User: The target is a C-type lysozyme inhibitor domain-containing protein from Rhodobacterales: MRVLAGSAAALCLLAAEPAAAKDWQSARYACERGVEIPVVYVNGVEPAIAILSVEGALVTLEVERSGSGARYGWPSDGSHYIWWSKGDTAQLFWRDGATGEETVIYSDCKEKQG

The starting antibody Fv is: VH: EVQLVESGAEVKKPGSSVKVSCKASGDTSSISFFSWVRQAPGQGLEWMGGILPVFGTANYAQKFQGRVTITADESTSTAYMELSSLRSEDTAVYYCARVSVKEGIVKDFHVAMDVWGQGTTVTVSS VL: QSALTQPASVSGSLGQSVTISCTGSSSNIGGGKYVSWYQQHPGKAPNLMIYDTNRHSGVSNRFSGSKSGNTASLTISGLQAEDEADYYCSSSASPFTAVFGGGTKLTVL

The two are predicted to dock like this:
Amino acid sequence: MRVLAGSAAALCLLAAEPAAAKDWQSARYACERGVEIPVVYVNGVEPAIAILSVEGALVTLEVERSGSGARYGWPSDGSHYIWWSKGDTAQLFWRDGATGEETVIYSDCKEKQG
Amino acid sequence: EVQLVESGAEVKKPGSSVKVSCKASGDTSSISFFSWVRQAPGQGLEWMGGILPVFGTANYAQKFQGRVTITADESTSTAYMELSSLRSEDTAVYYCARVSVKEGIVKDFHVAMDVWGQGTTVTVSS
Amino acid sequence: QSALTQPASVSGSLGQSVTISCTGSSSNIGGGKYVSWYQQHPGKAPNLMIYDTNRHSGVSNRFSGSKSGNTASLTISGLQAEDEADYYCSSSASPFTAVFGGGTKLTVL
């Protein structure tokens, strides 16, 4: 019923199994004032998301259109963070829901090499 | 499909600690948040805390802050919950559960536990 | 975080509909946070039935979830014997946390 060269199938199972591909990657950024922001980029979902740890809170953001780099925000009228990465650098902004104004929180975040 | 298998039942004395493991198998390529939930005999479900393994830090329910430590080992796809200073009231079934980011279940910070371990019975008696 | 309140028990006859309520506060359900519902048979792990207002994969369309104001509701139509179980709601007021309601025992008459 099975391929019995099934002892051969057992031998095939003893060979290296292909590793499951991850749909995410992580990075840690060093920002102003000694702050570290860990980030996970999740590309296996639509839209792609970034999960950040900011001031002790986990924050989930969705990728948005941008002219350069990767910009992550939230698709609502409310206030939320904006994470904007470009190469090994990134910035964190706060978007005010009432005014639409984006205020920089950290302007100089650098990806730590690990 | 993901499966969660927990470590075996434990009998402990008051004042000791217990560490329960939860090994994920199957398709573990998606990032996941792991939760620990307990249920004392005849009682309801009680969320204890959870961890996003890639960050290595955990969130805890206030009731358990200071007594519970939740950790994870990405290389083995295993989460751990350690409860210290055990009391008879800690006699319960301890479940691990998974929240998948991929299915949109966790959007907007929602924690919906879509895969559950079989439960680990911990009995605390003198 | 606020407690979630469920009735201790509800009952219904085969083929009828029942509704189980879960009342929270403006910091969770009333603040627009998602609610999930779990079914637990005796001696078994809970199973996710509803996340917010969506049925989890494989869950019968006899189960539906709704929410309004501070209250979420689980409605089970066409009651069957196997629906006899404990039902828990869950929500949270802060990211990546959860709290459960006290649970509701459903008896099918």

Where do they meet?

Expert: At a largely hydrophobic surface formed mainly by target strands. VH F55 in CDR-H2 lies against P38, V39, V40, I51, L52, S53 and L58. VH I31 and VH V54 meet W24, and VH K107 forms a salt bridge with E62.

Antibody residues carry VH or VL, target residues have no prefix, and numbering is sequential along each chain. All structures and outcomes here are computed, with nothing measured in a lab. Each candidate is built on and compared with the template, the best design so far.

User: What do VH S29->Q, VH F55->D and VH K102->Y do?

Expert: This candidate ranks far worse and has no reliable pose. Putting a charge on the hydrophobic patch is a plausible cause, though the substitutions cannot be separated.

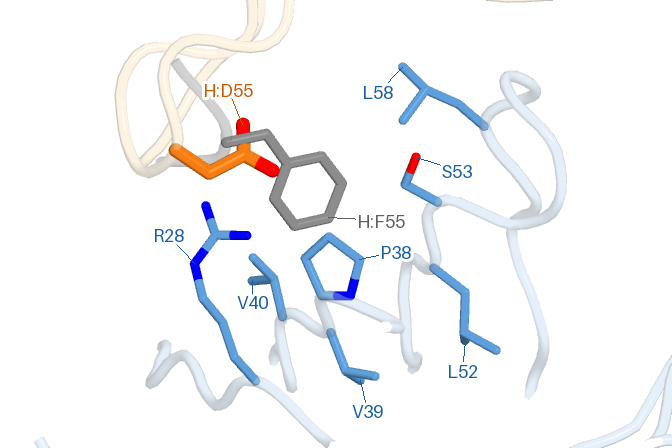
VH F55->D, overlaid on the template's pose near P38, V40 and L58, with the old side chain gray, the new orange and target residues blue. These views use one predicted model apiece and draw its polar contacts as dashes; the text follows the consensus of the predictions, so the two can differ.

User: And VH F55->Y alone?

Expert: It is predicted to weaken binding. Tyrosine keeps the ring but adds a hydroxyl that may fit poorly here; the placement is too uncertain to tell.

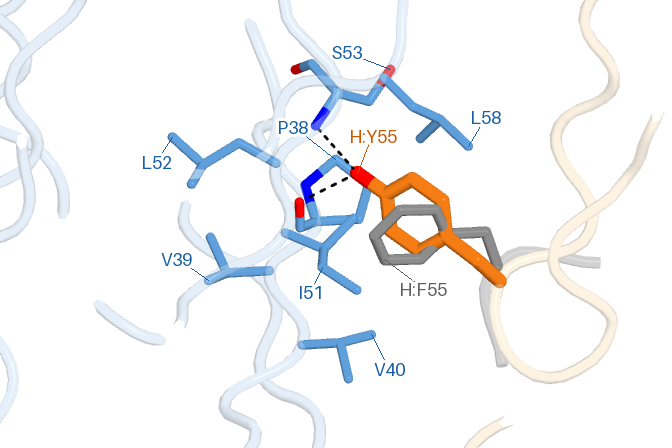
VH F55->Y beside V40, I51 and L58.

User: What about VH S29->W with VH I31->L?

Expert: The ranking hardly moves, so the template stays. In CDR-H1, VH 29 loses its contact with A20, while VH 31 keeps W24 but loses V40. A new salt bridge between VH K102 and D23 may compensate.

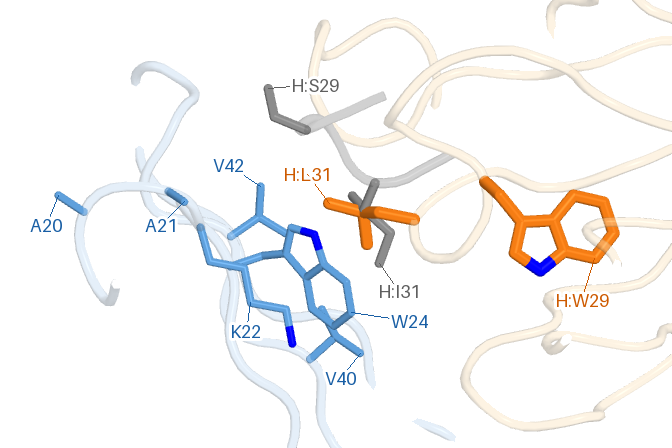
VH I31->L and VH S29->W near A20, W24 and V40.

User: How do VH I31->F, VH V54->Y and VH F55->D fare?

Expert: They rank far worse, with no dependable pose. Two aliphatic groups against W24 become rings, possibly crowding it, and aspartate again replaces a broad nonpolar contact.

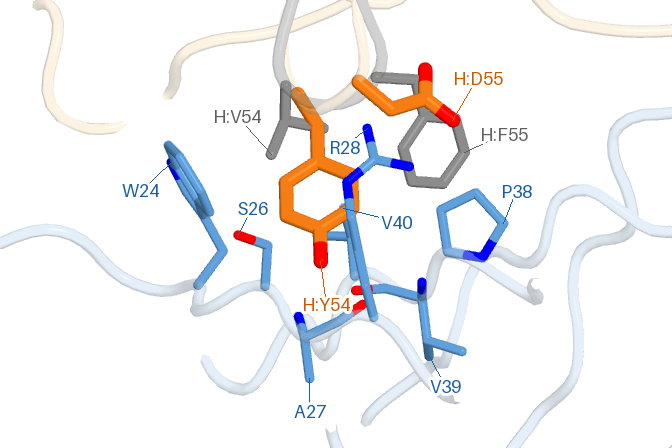
VH V54->Y and VH F55->D on the template's pose, near W24, R28 and V40.

User: VH S29->Y with VH I31->W?

Expert: Predicted binding weakens sharply. The contacts with A20, W24 and V40 may not accommodate such large rings, but the complex is too uncertain to show this.

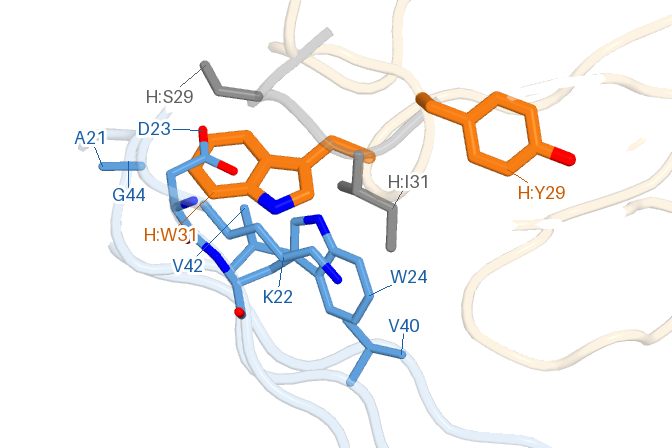
VH I31->W and VH S29->Y on the template's pose, near D23, W24 and V40.

User: What happens with VH I31->Y, VH V101->I and VL P95->Y?

Expert: The candidate ranks worse. In the template, VH I31 rests on W24 and V40, whereas VH V101 only grazes V45, I49 and I51, and VL P95 brushes L58. All three grow, and without a trustworthy pose none can be singled out.

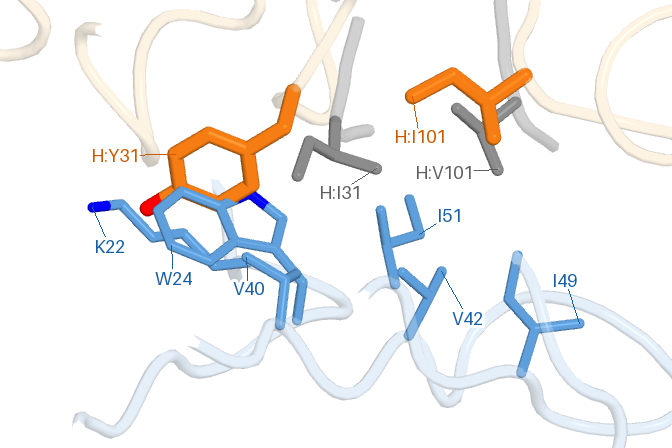
VH I31->Y and VH V101->I on the template's pose, near W24, V40 and I49.

User: VH F55->S and VL F96->Y?

Expert: Together they rank far worse, and the pose is unresolved. Serine probably leaves much of the patch around V40 uncovered, though the hydroxyl added to VL F96, which contacts L58, could also matter.

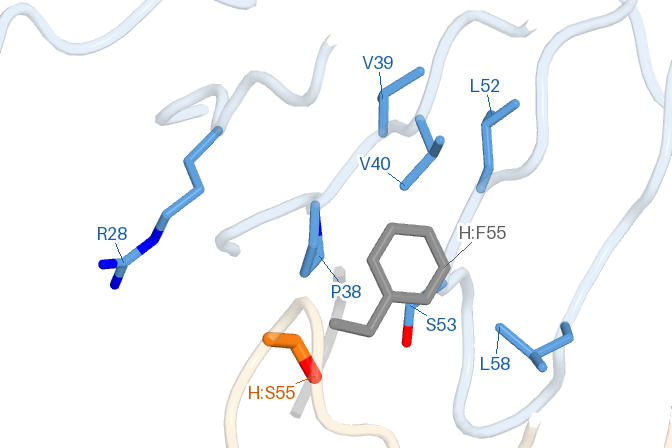
VH F55->S beside P38, V40 and L58.

User: How about VH F55->W with VH K102->L?

Expert: The pair is predicted to weaken binding, and no clear pose emerges. Tryptophan may be too bulky for the patch, while VH 102 loses a charge at the fringe of D23, G44 and V45.

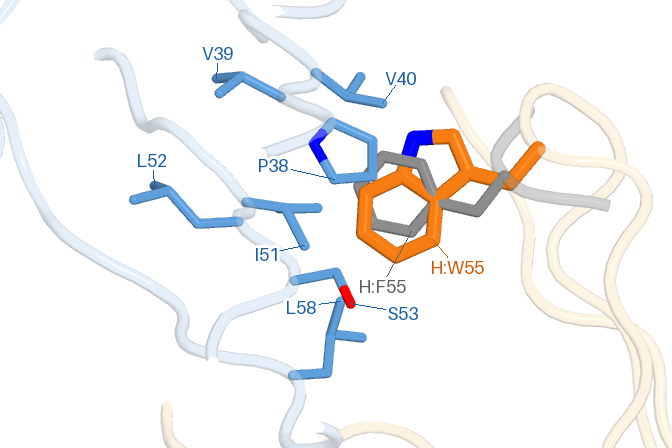
VH F55->W beside V40, I51 and L58.

User: And VH S29->K, VH F55->L and VL P95->L?

Expert: This ranks better and becomes the template. VH L55 keeps P38, V39, V40 and I51 while giving up L52, S53 and L58, so a ring appears unnecessary. VH 29 trades its A20 contact for a backbone-to-backbone hydrogen bond with D23, and VL L95 reaches I51 and T60. Elsewhere, VH V101 settles on V45 and VH F109 on I49, although VH D108 nears the like-charged E62. No single substitution can take the credit.

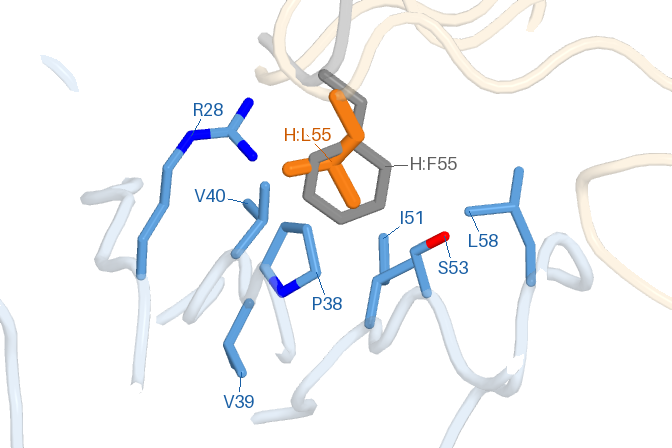
VH F55->L beside P38, V39, V40 and I51.

User: What do VH T57->D, VL L95->F and VL F96->Y do?

Expert: They rank worse. VH 57 keeps its S53 hydrogen bond and L58 contact. VL 95 leaves I51 and adds V59 and W74, while VL Y96 adds V59 and a hydrogen bond to T60. VH V106 also gains V45 and I49. However, VH K29 loses its D23 bond and VH I31 loses V42. Those losses, or a charge beside L58, may outweigh the gains.

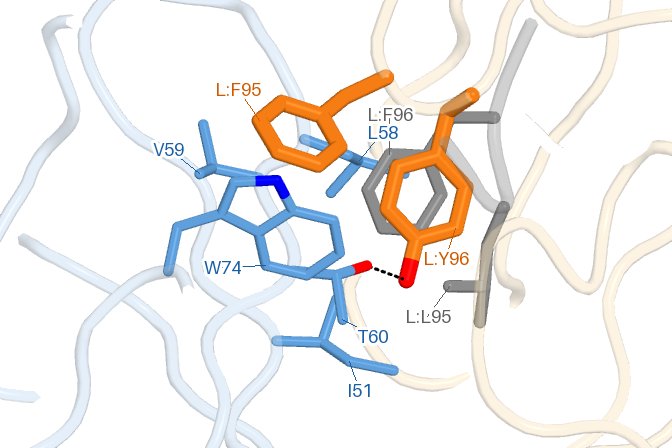
VL F96->Y and VL L95->F near V59, T60 and W74, with the template overlaid on the new pose.

User: VH K29->S with VH V101->I?

Expert: These are predicted to strengthen binding, and both carry forward. The restored serine keeps the D23 bond, which needs only backbone atoms. VH I101 stays on V45 but loses I49, so the contacts do not explain the gain.

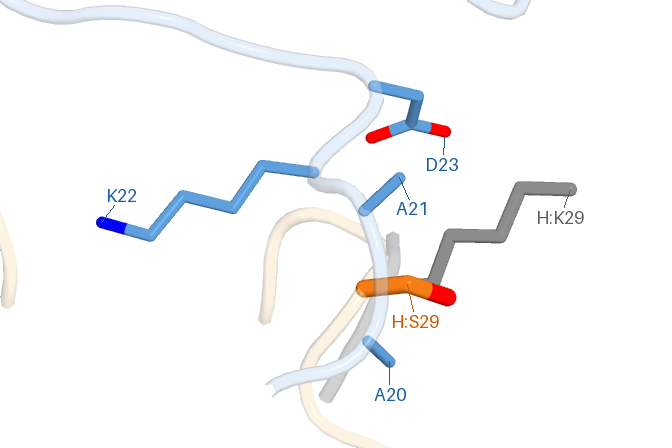
VH K29->S near A20 and D23.

User: What about VH V99->G?

Expert: It ranks better, giving a new template. Neither residue makes a lasting target contact, so glycine may act indirectly by letting CDR-H3 settle differently. The hydrogen bond from VH S29 moves from D23 to W24, VH L55 gains L52, and VH V106 replaces VH F109 on I49. VH I101 leaves V45.

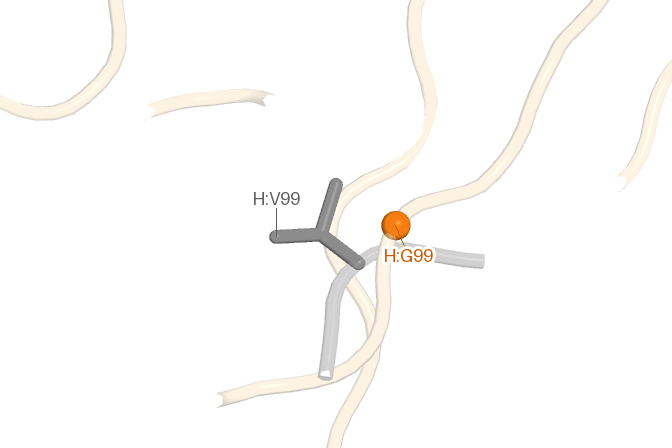
VH V99->G, with no target residue near enough to draw.

User: VH I31->W, VH E103->Q and VL L95->F?

Expert: That candidate ranks far worse. VH W31 adds V42 and I51 to W24 and V40, VL 95 goes from skimming T60 to resting on T60 and W74, and VH 103 begins to brush V45. Yet VH L55 loses L52. The rings may disturb neighboring packing, but the contacts do not account for so large a drop.

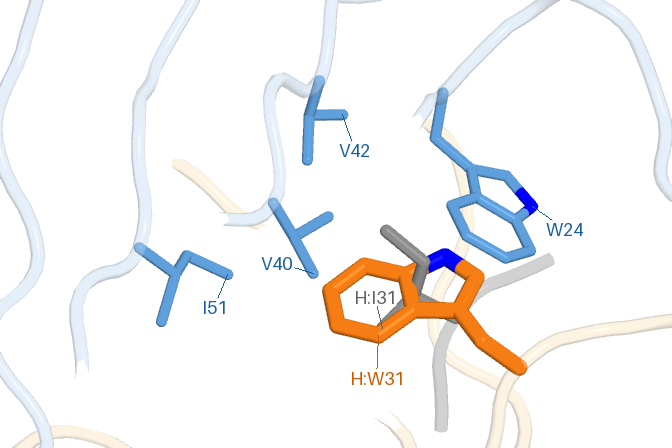
VH I31->W among W24, V40, V42 and I51.

User: And VH K107->V, VH V111->A and VL L95->P?

Expert: Predicted binding strengthens, and all three are kept. VH K107 lies on W74 in the template, without its original salt bridge, and valine keeps that contact with no charge to bury. VH 111 has no stable target contact either way, and VL 95 swaps a faint touch on T60 for one on L58. VH L55 gains a backbone hydrogen bond to R28. Each substitution's share is unknown.

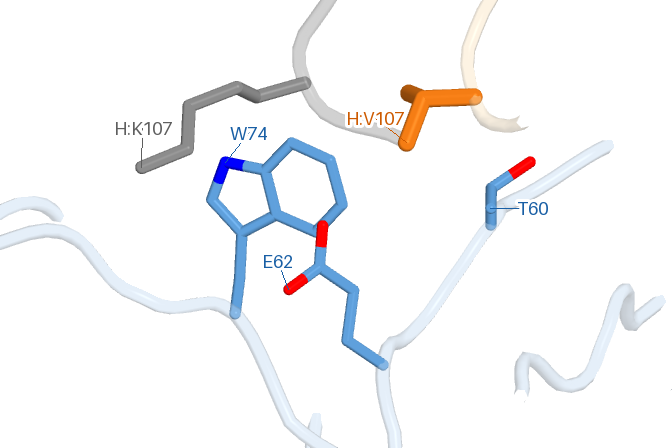
VH K107->V near T60, E62 and W74, with the template overlaid on the new pose.

User: Which design is best overall?

Expert: That one, which ranks far better than the start and has a confidently predicted interface: VH: EVQLVESGAEVKKPGSSVKVSCKASGDTSSISFFSWVRQAPGQGLEWMGGILPVLGTANYAQKFQGRVTITADESTSTAYMELSSLRSEDTAVYYCARGSIKEGIVVDFHAAMDVWGQGTTVTVSS VL: QSALTQPASVSGSLGQSVTISCTGSSSNIGGGKYVSWYQQHPGKAPNLMIYDTNRHSGVSNRFSGSKSGNTASLTISGLQAEDEADYYCSSSASPFTAVFGGGTKLTVL

It carries VH F55->L, VH V99->G, VH V101->I, VH K107->V and VH V111->A.

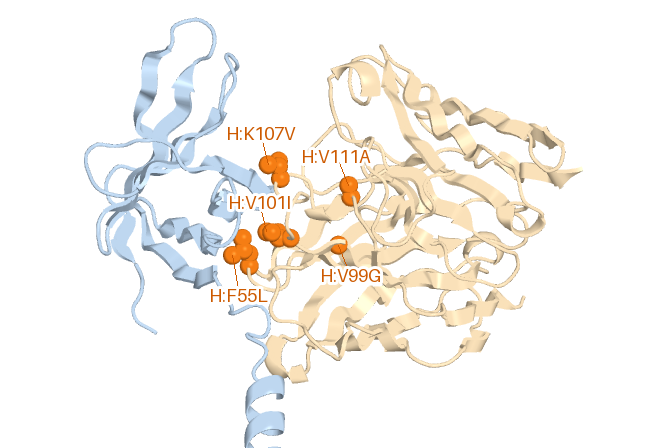
The final complex, with the target pale blue, the binder pale orange and the changed side chains as orange spheres.

User: So what does this target want from a binder?

Expert: The predictions favor medium-sized aliphatic side chains over its strands: VH L55 on P38, V39, V40, I51 and L52, with VH I31 and VH V54 on W24 and V40. VH L52 and the aromatic VL F96 cover I51 and L58, joined at I51 by VH F109. In CDR-H3, branched VH I101, VH V106 and VH V107 meet V42, the V45 and I49 pair, and W74 respectively. Hydrogen bonds run from VH S29 to W24, VH L55 to R28 and VH T57 to S53. Glycine at VH 99 is the only favorable substitution tested alone.

The predictions disfavor tyrosine at VH 55. Aspartate, serine or tryptophan there, and aromatic rings at VH 31 or VL 95, also look worth avoiding, though they appear only alongside other substitutions. Extra contacts from bulkier residues do not by themselves mean stronger predicted binding.